# Reshaping a nanobody's interface with ribonuclease VapC

The target, ribonuclease VapC: MTTAVLDASAILALLRGEPGADKVKAVLPGAAVTTVNLSEVVGHFARNGIAEADVRSVLGPLPLERIPFDEDLAYAAGTLLPLTRTAGLSLGDRACLALARRLGVPAVTADRPWRGIAGAVGVAVDVIR

The starting nanobody: EVQLVESGGGLVQPGRSLTLSCAASGFDSDTNYMGWYRQAPGKQRELVAAIIGLLISYADSVKGRFTISRDNAKNSIYLQMNSLRPEDTALYYCARLEWEGDNLIADYWGQGTQVTVSS

Computed backbone of the complex, before any changes:
């Protein structure tokens, strides 16, 4: 019973204690994340020399469903490219939106430009700050 | 202006324990972004343990033996060092950490407190 899909920026806001972290915490029960966005979060810490085990220790207990980026999501994310071109969204951003559209739930992000493409994509976007 | 004052260093025998303290003062005193580094003679300064928002990180060499903790009311962090070894001998520094974009940096340092592990 998934109620929202988080992108990497939302998860990082929670983990880093940034503005909007409380909004992320509030939606965390019932939230999902694609494994592409999870990889972006892990990579953020890895580039700073943080061991995988320490990242797993903080992410593992979160009540956050991890959704594999499978072939169906790959096609869905790819087909979003022309609809999101004006906002310059990454593959991870489109993976998040594709899952949110599949599930019919909001995408939760810290990136304000997502508001401008929400209508074209058909996904409600909740910007946390 | 942030100021960091370490204490608790000393000379101890192998296998013993020490607790280091670091008191932070100044504007925006937040113990959610602080860490412990160490520098042995002739070596580069290395991260020992850090609090990085919700994440706690340890160097592999100290994991399971050292524990970082914080007391926000006192604007302080601590390093509990158990099962000390001669290779833990170093000058231990407290640092404040900050995200500069995607890069985690140490922007303020204390003067350091010496830990010497020798029989």
């Amino acid at each position: 019973m998934t109620t929202a899909v988080l992108d990497a920026s939302a998860i990082l806001a929670l983990l880093r204690g940034e503005p909007g972290a409380d909004k992320v915490k509030a939606v965390l029960p019932g939230a999902a994340v694609t494994t592409v966005n999870l990889s972006e979060v892990v990579g953020h810490f890895a580039r700073n020399g943080i061991a995988e085990a320490d990242v797993r220790s903080v992410l593992g207990p979160l009540p956050l469903e991890r959704i594999p980026f499978d072939e169906d999501l790959a096609y869905a994310a790819g087909t979003l490219l022309p609809l999101t071109r004006t906002a310059g969204l990454s593959l991870g951003d489109r993976a998040c939106l594709a899952l949110a559209r599949r599930l019919g739930v909001p995408a939760v992000t810290a990136d304000r430009p997502w508001r401008g493409i929400a209508g074209a994509v058909g996904v409600a976007v909740d910007v946390i700050r | 202006e942030v100021q960091l004052v370490e204490s608790g260093g000393g000379l101890v025998q192998p296998g013993r324990s020490l607790t280091l303290s670091c008191a932070a003062s100044g504007f925006d005193s937040d113990t959610n972004y602080m860490g412990w580094y160490r520098q042995a003679p002739g070596k580069q300064r290395e991260l020992v343990a850090a609090i990085i928002g919700l994440l706690i990180s340890y160097a592999d060499s100290v994991k399971g033996r050292f524990t970082i903790s914080r007391d926000n009311a006192k604007n302080s962090i601590y390093l509990q060092m158990n099962s000390l070894r001669p290779e833990d001998t170093a000058l231990y520094y407290c640092a404040r950490l900050e995200w500069e974009g995607d890069n985690l940096i140490a922007d303020y340092w204390g003067q350091g407190t010496q830990v010497t592990v020798s029989s």

Residues are numbered sequentially along each chain, not by an antibody scheme. Every structure and outcome here is a computational prediction, with nothing measured at the bench.

The site on VapC is largely helical, with hydrophobic residues such as Leu15, Phe45 and Ile50 alongside charged Arg16, Arg47 and Asp54. The nanobody's CDR2 loop lies against the hydrophobic residues and Asp54, CDR3 meets the stretch from His44 to Asn48, and both CDR1 and CDR3 reach Arg16. Each variant is built on the best design so far.

## CDR2 beside the target's Asp54

The first variant combines Thr31Ile in CDR1 with Ser57Phe in CDR2, and its predicted binding is much weaker than the starting design's. Thr31 has no steady contact, whereas Ser57 rests against VapC's Ile50 and hydrogen-bonds to its Asp54. Phenylalanine cannot make that bond and may crowd the spot, but the variant has no reliable pose to inspect.

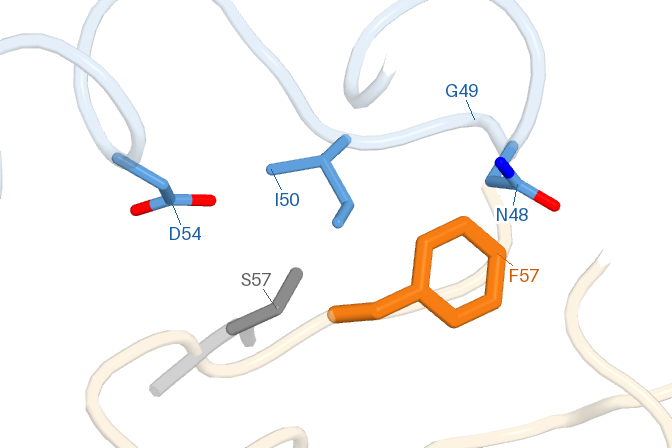
Ser57Phe with VapC's Asn48, Gly49, Ile50 and Asp54, showing the old side chain in gray, the new in orange and target residues in blue. In every panel, a dashed line is a polar contact in that particular model; the text follows the consensus of the predictions, so the two can differ.

Ser57Val, paired with Asp102Leu in CDR3, scores far below the starting design. Valine touches the target's Asp54 without hydrogen bonding, and the neighboring binder residue Tyr58 loses its backbone bond to that aspartate. Leu102 keeps the contacts with VapC's Arg47 and Asn48 but leaves His44. Either loop could account for the drop.

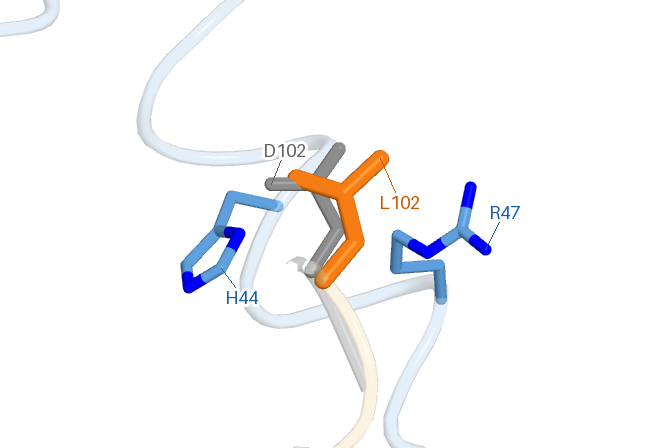
Asp102Leu with VapC's His44 and Arg47.

With Ser57Tyr and the CDR3 change Asn103Gln, predicted binding is again much weaker. Tyrosine has a hydroxyl, as serine does, but at the far end of a large ring. Glutamine lengthens a side chain that hydrogen-bonds to VapC's Arg47. Both may misplace a useful polar group, though no dependable pose emerges.

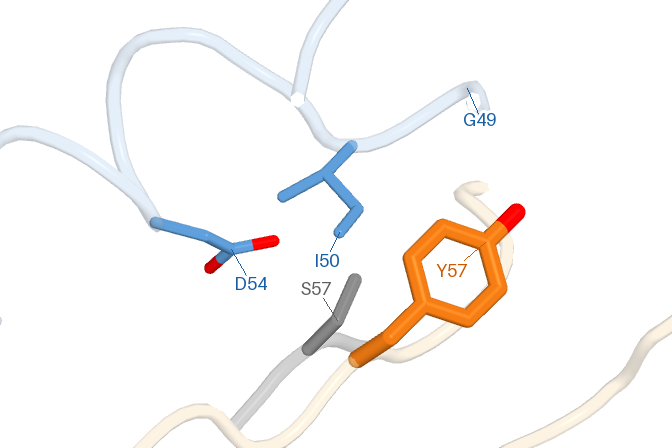
Ser57Tyr with VapC's Gly49, Ile50 and Asp54.

Ser57Ile together with Leu104Gly in CDR3 also falls far below the starting design. Isoleucine reaches the target's Phe45 and Val58, while glycine gives up leucine's packing and backbone bond with the target's Asn48. The nanobody shifts, gaining framework contacts through Tyr37 and Leu47 but losing hydrogen bonds to the backbone of VapC's Leu15 and Arg16. The new contacts apparently do not repay the disruption.

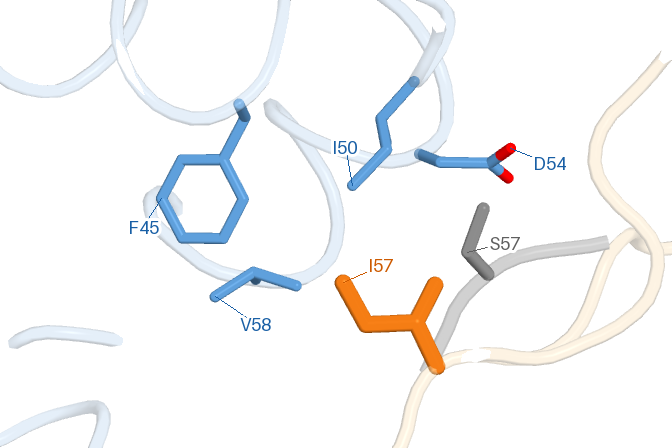
Ser57Ile with VapC's Phe45, Ile50, Asp54 and Val58.

## Around the target's Arg16 and Asn48

Tyr33Trp in CDR1, combined with Leu104Gln, greatly weakens predicted binding. In the starting design, Tyr33 lies against VapC's Arg16 and hydrogen-bonds to its backbone. Tryptophan is larger and lacks the hydroxyl, and glutamine makes the side chain beside the target's Asn48 polar. The modelled placement is too uncertain to show which matters.

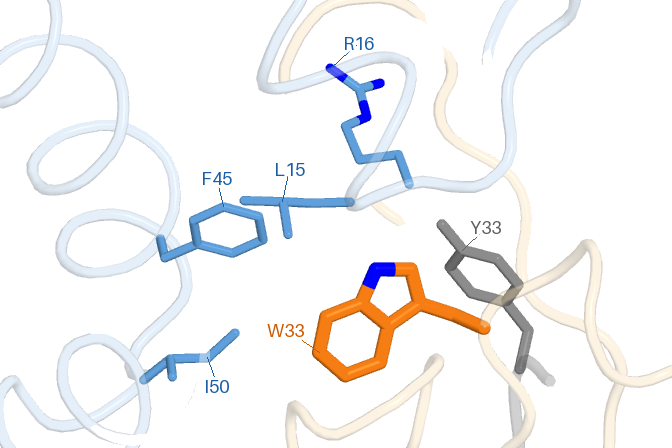
Tyr33Trp with VapC's Leu15, Arg16, Phe45 and Ile50.

The CDR3 pair Gly101Trp and Leu104His scores far below the starting design, again without a trustworthy pose. Gly101 only grazes VapC's Arg16, and tryptophan there adds bulk while restricting the backbone. Glycine, glutamine and histidine at binder position 104 all accompany large drops, which suggests that leucine is useful, although none is tested alone.

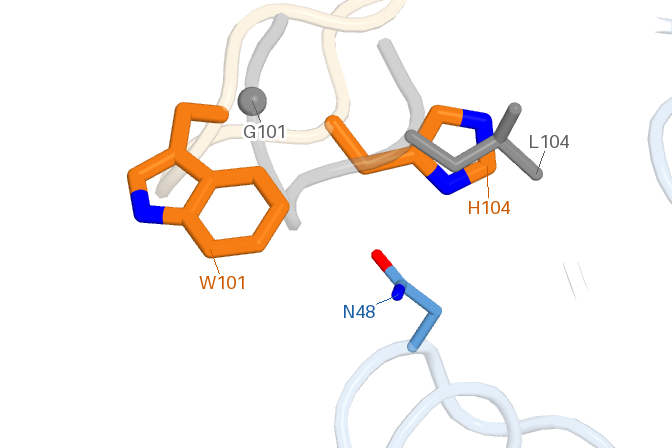
Gly101Trp and Leu104His laid onto the earlier design's pose, with VapC's Asn48.

## The target's Arg47 and hydrophobic patch

Ser57Ala with Asn103Asp gives stronger predicted binding and becomes the best design so far. Alanine gives up serine's hydrogen bond and only brushes VapC's Ile50 and Asp54. Since every larger replacement accompanies a drop, small size seems more important here than the bond. Asp103 turns the hydrogen bond with the target's Arg47 into a salt bridge, a sensible pairing of charges, but the gain cannot be assigned to either change.

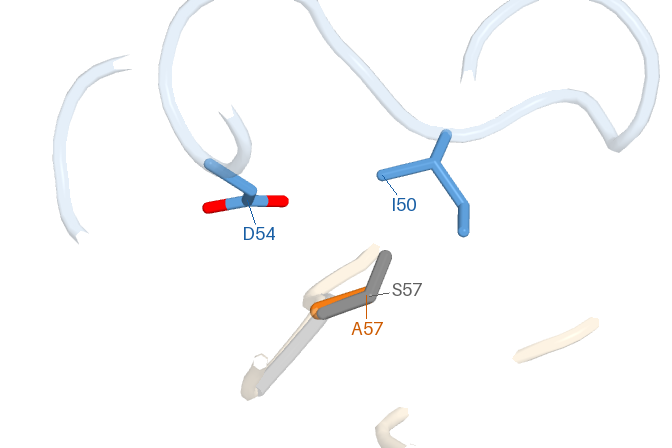
Ser57Ala with VapC's Ile50 and Asp54.

Adding Leu55Ile in CDR2 and Asp102Gly produces a variant that scores below this new best. Leu55 nestles among VapC's Phe45, Ile50, Val55 and Val58. Isoleucine, which branches closer to the backbone, keeps only Phe45 and Val58. Gly102 retains a backbone bond to the target's Asn48 but loses contact with His44 and Arg47, so both changes thin the interface.

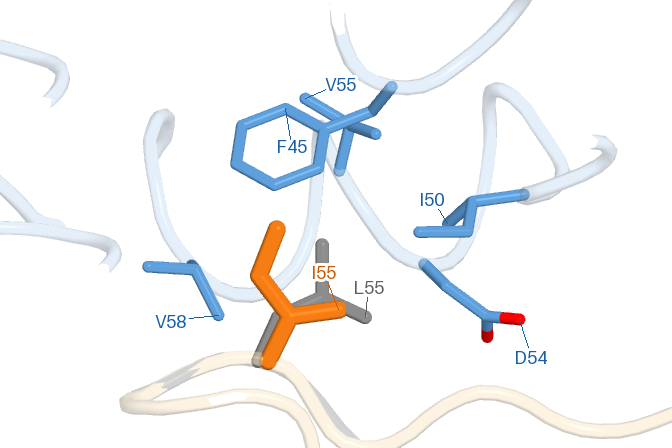
Leu55Ile with VapC's Phe45, Ile50, Asp54, Val55 and Val58.

## The target's Leu14 to Gly17 and the CDR3 contacts

Predicted binding strengthens with Asp30Ser in CDR1 and Gly53Asn in CDR2, and both are carried forward. Position 30 has no steady contact before or after. Where Gly53 hardly meets VapC's Leu15, asparagine hydrogen-bonds to the backbone of Leu14 and Leu15 and lies along Leu15, Arg16 and Gly17. An amide suits exposed backbone, which may explain the gain, even as the binder's Ile52 leaves the target's Ile50 and its Asp102 leaves the target's His44.

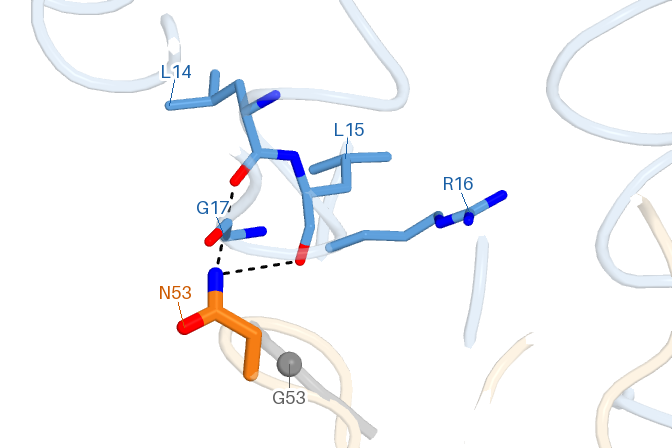
Gly53Asn with VapC's Leu14, Leu15, Arg16 and Gly17.

Ile56Ser in CDR2 plus Asp102Asn lands far below the best design so far. Residue 56 still just skims VapC's Asp54, and Asn102 keeps aspartate's contacts with the target's Arg47 and Asn48, so the contacts do not explain the result. Losing negative charge near Arg47 is one possibility, consistent with the leucine and glycine variants at position 102.

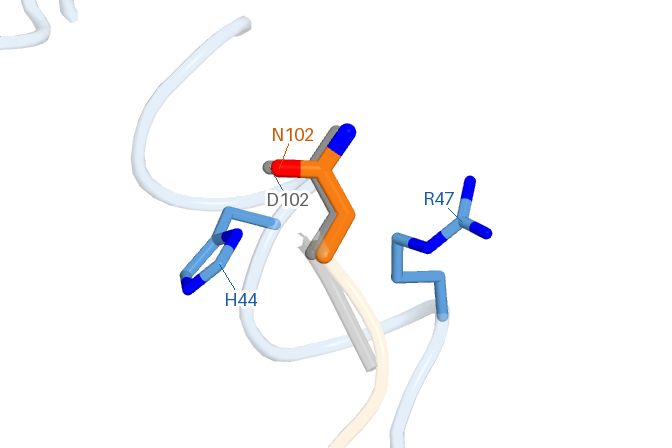
Asp102Asn with VapC's His44 and Arg47.

Tyr33Asp, joined by Ala106Val in CDR3, scores above the best design so far and replaces it. Neither new residue holds a steady contact, so tyrosine's grip on VapC's Arg16 is gone. Instead, the backbone of the binder's Gly101 bonds to that arginine, while Asp102 regains the target's His44 and loses its backbone bond to Arg47. The benefit may be indirect, through the way CDR3 settles.

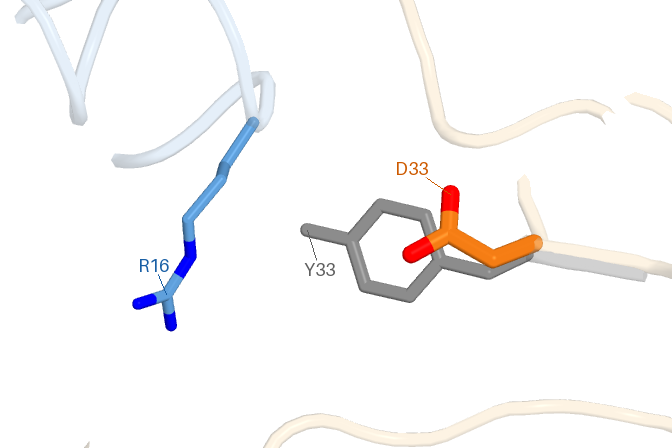
Tyr33Asp with VapC's Arg16.

Restoring two original residues with Ser30Asp and Asp103Asn leaves predicted binding about the same, and the variant is not adopted. Position 30 still lacks a steady contact, the salt bridge to VapC's Arg47 reverts to a hydrogen bond, and the binder's Ala57 settles against the target's Asp54. The salt bridge therefore looks dispensable in this setting.

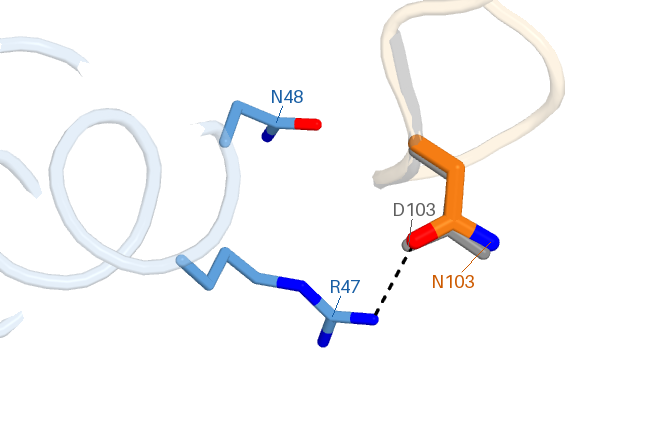
Asp103Asn with VapC's Arg47 and Asn48.

## Along CDR2 and across to CDR3

Tyr58Val with Asp103Ser scores about level with the best design so far, which stays in place. Residue 58 bonds to VapC's Asp54 through its backbone, and valine preserves that bond. Ser103 loses the salt bridge and only lightly meets the target's Asn48, while the binder's Asp102 stops packing against Arg47. Position 103 again appears tolerant.

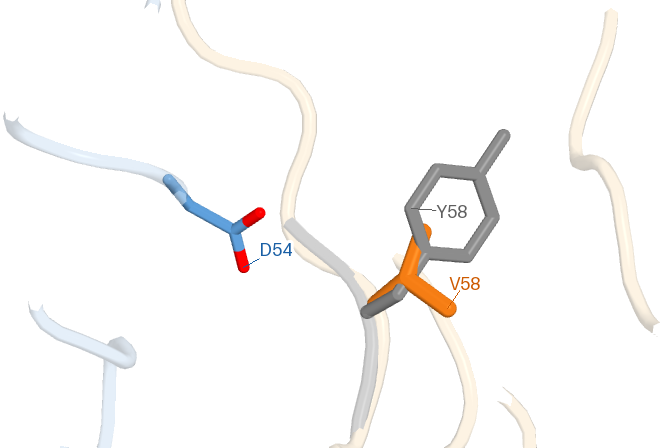
Tyr58Val with VapC's Asp54.

For Leu54Tyr in CDR2 and Trp99Gln in CDR3, predicted binding is much weaker. Leu54 sits against VapC's Leu14 and Leu15 and shares a backbone hydrogen bond with the latter. Trp99 spans the target's Arg16, His44, Phe45 and Asn48. Glutamine cannot supply that broad aromatic surface, and tyrosine may fit poorly against the leucines, but without a credible pose these remain inferences.

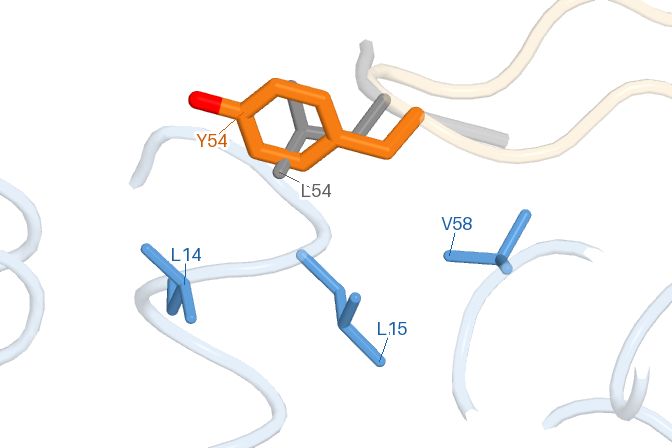
Leu54Tyr with VapC's Leu14, Leu15 and Val58.

Asn53Gly, combined with Glu98Arg in CDR3, makes little difference to predicted binding and is not kept. Glycine loses asparagine's bonds to the target backbone, and the binder's Gly101 loses its bond to VapC's Arg16. Neither residue at position 98 has a steady contact. The contacts leave the tie unexplained: Asn53 may matter less than it appears to, or Arg98 may compensate indirectly.

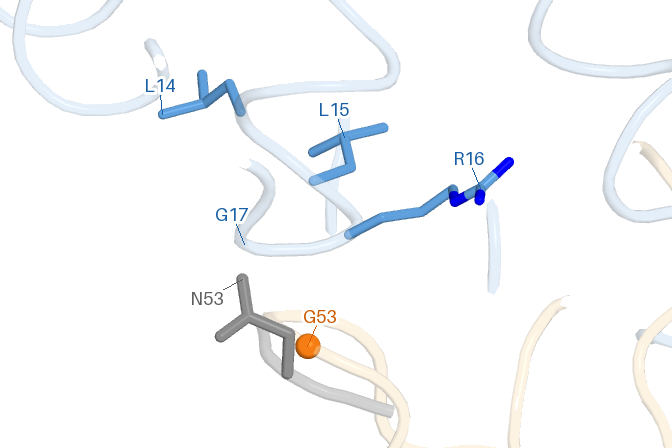
Asn53Gly with VapC's Leu14, Leu15, Arg16 and Gly17.

## The whole interface

The best design overall carries Asp30Ser, Tyr33Asp, Gly53Asn, Ser57Ala, Asn103Asp and Ala106Val. Its predicted binding is much stronger than the starting design's, and its interface is modelled with confidence.

Its sequence: EVQLVESGGGLVQPGRSLTLSCAASGFDSSTNDMGWYRQAPGKQRELVAAIINLLIAYADSVKGRFTISRDNAKNSIYLQMNSLRPEDTALYYCARLEWEGDDLIVDYWGQGTQVTVSS

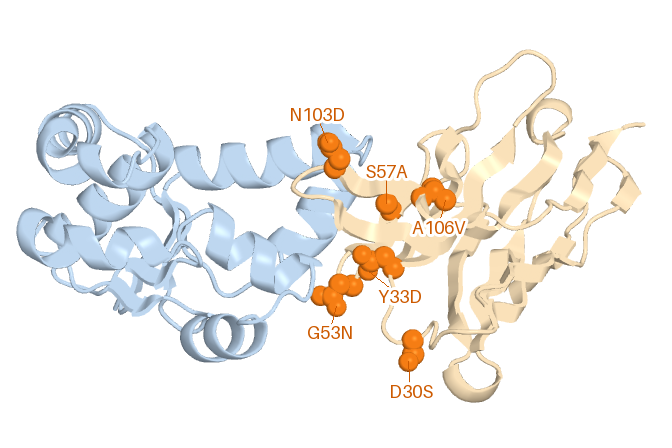
The final complex, with VapC in pale blue, the nanobody in pale orange and side chains that differ from the start as orange spheres.

The predictions favor a hydrophobic center, with the binder's Leu54 against VapC's Leu14 and Leu15, its Leu55 in the patch around Phe45, and its Trp99 reaching from Arg16 to Asn48. Around that center, they favor acidic Asp102 near the target's Arg47, Leu104 beside the target's Asn48, and a small residue at binder position 57. The backbone of Tyr58 and a salt bridge from framework Lys63 hold VapC's Asp54.

The binder's Asn53 and Asp103 add complementary polar contacts, though neither appears essential, and position 58 accepts valine as well as tyrosine. The predictions disfavor aromatic or branched residues at binder position 57, loss of the acid at 102, and the replacements tried at 54, 55, 99 and 104. Because every variant carries paired changes, each preference is an inference from the overall pattern.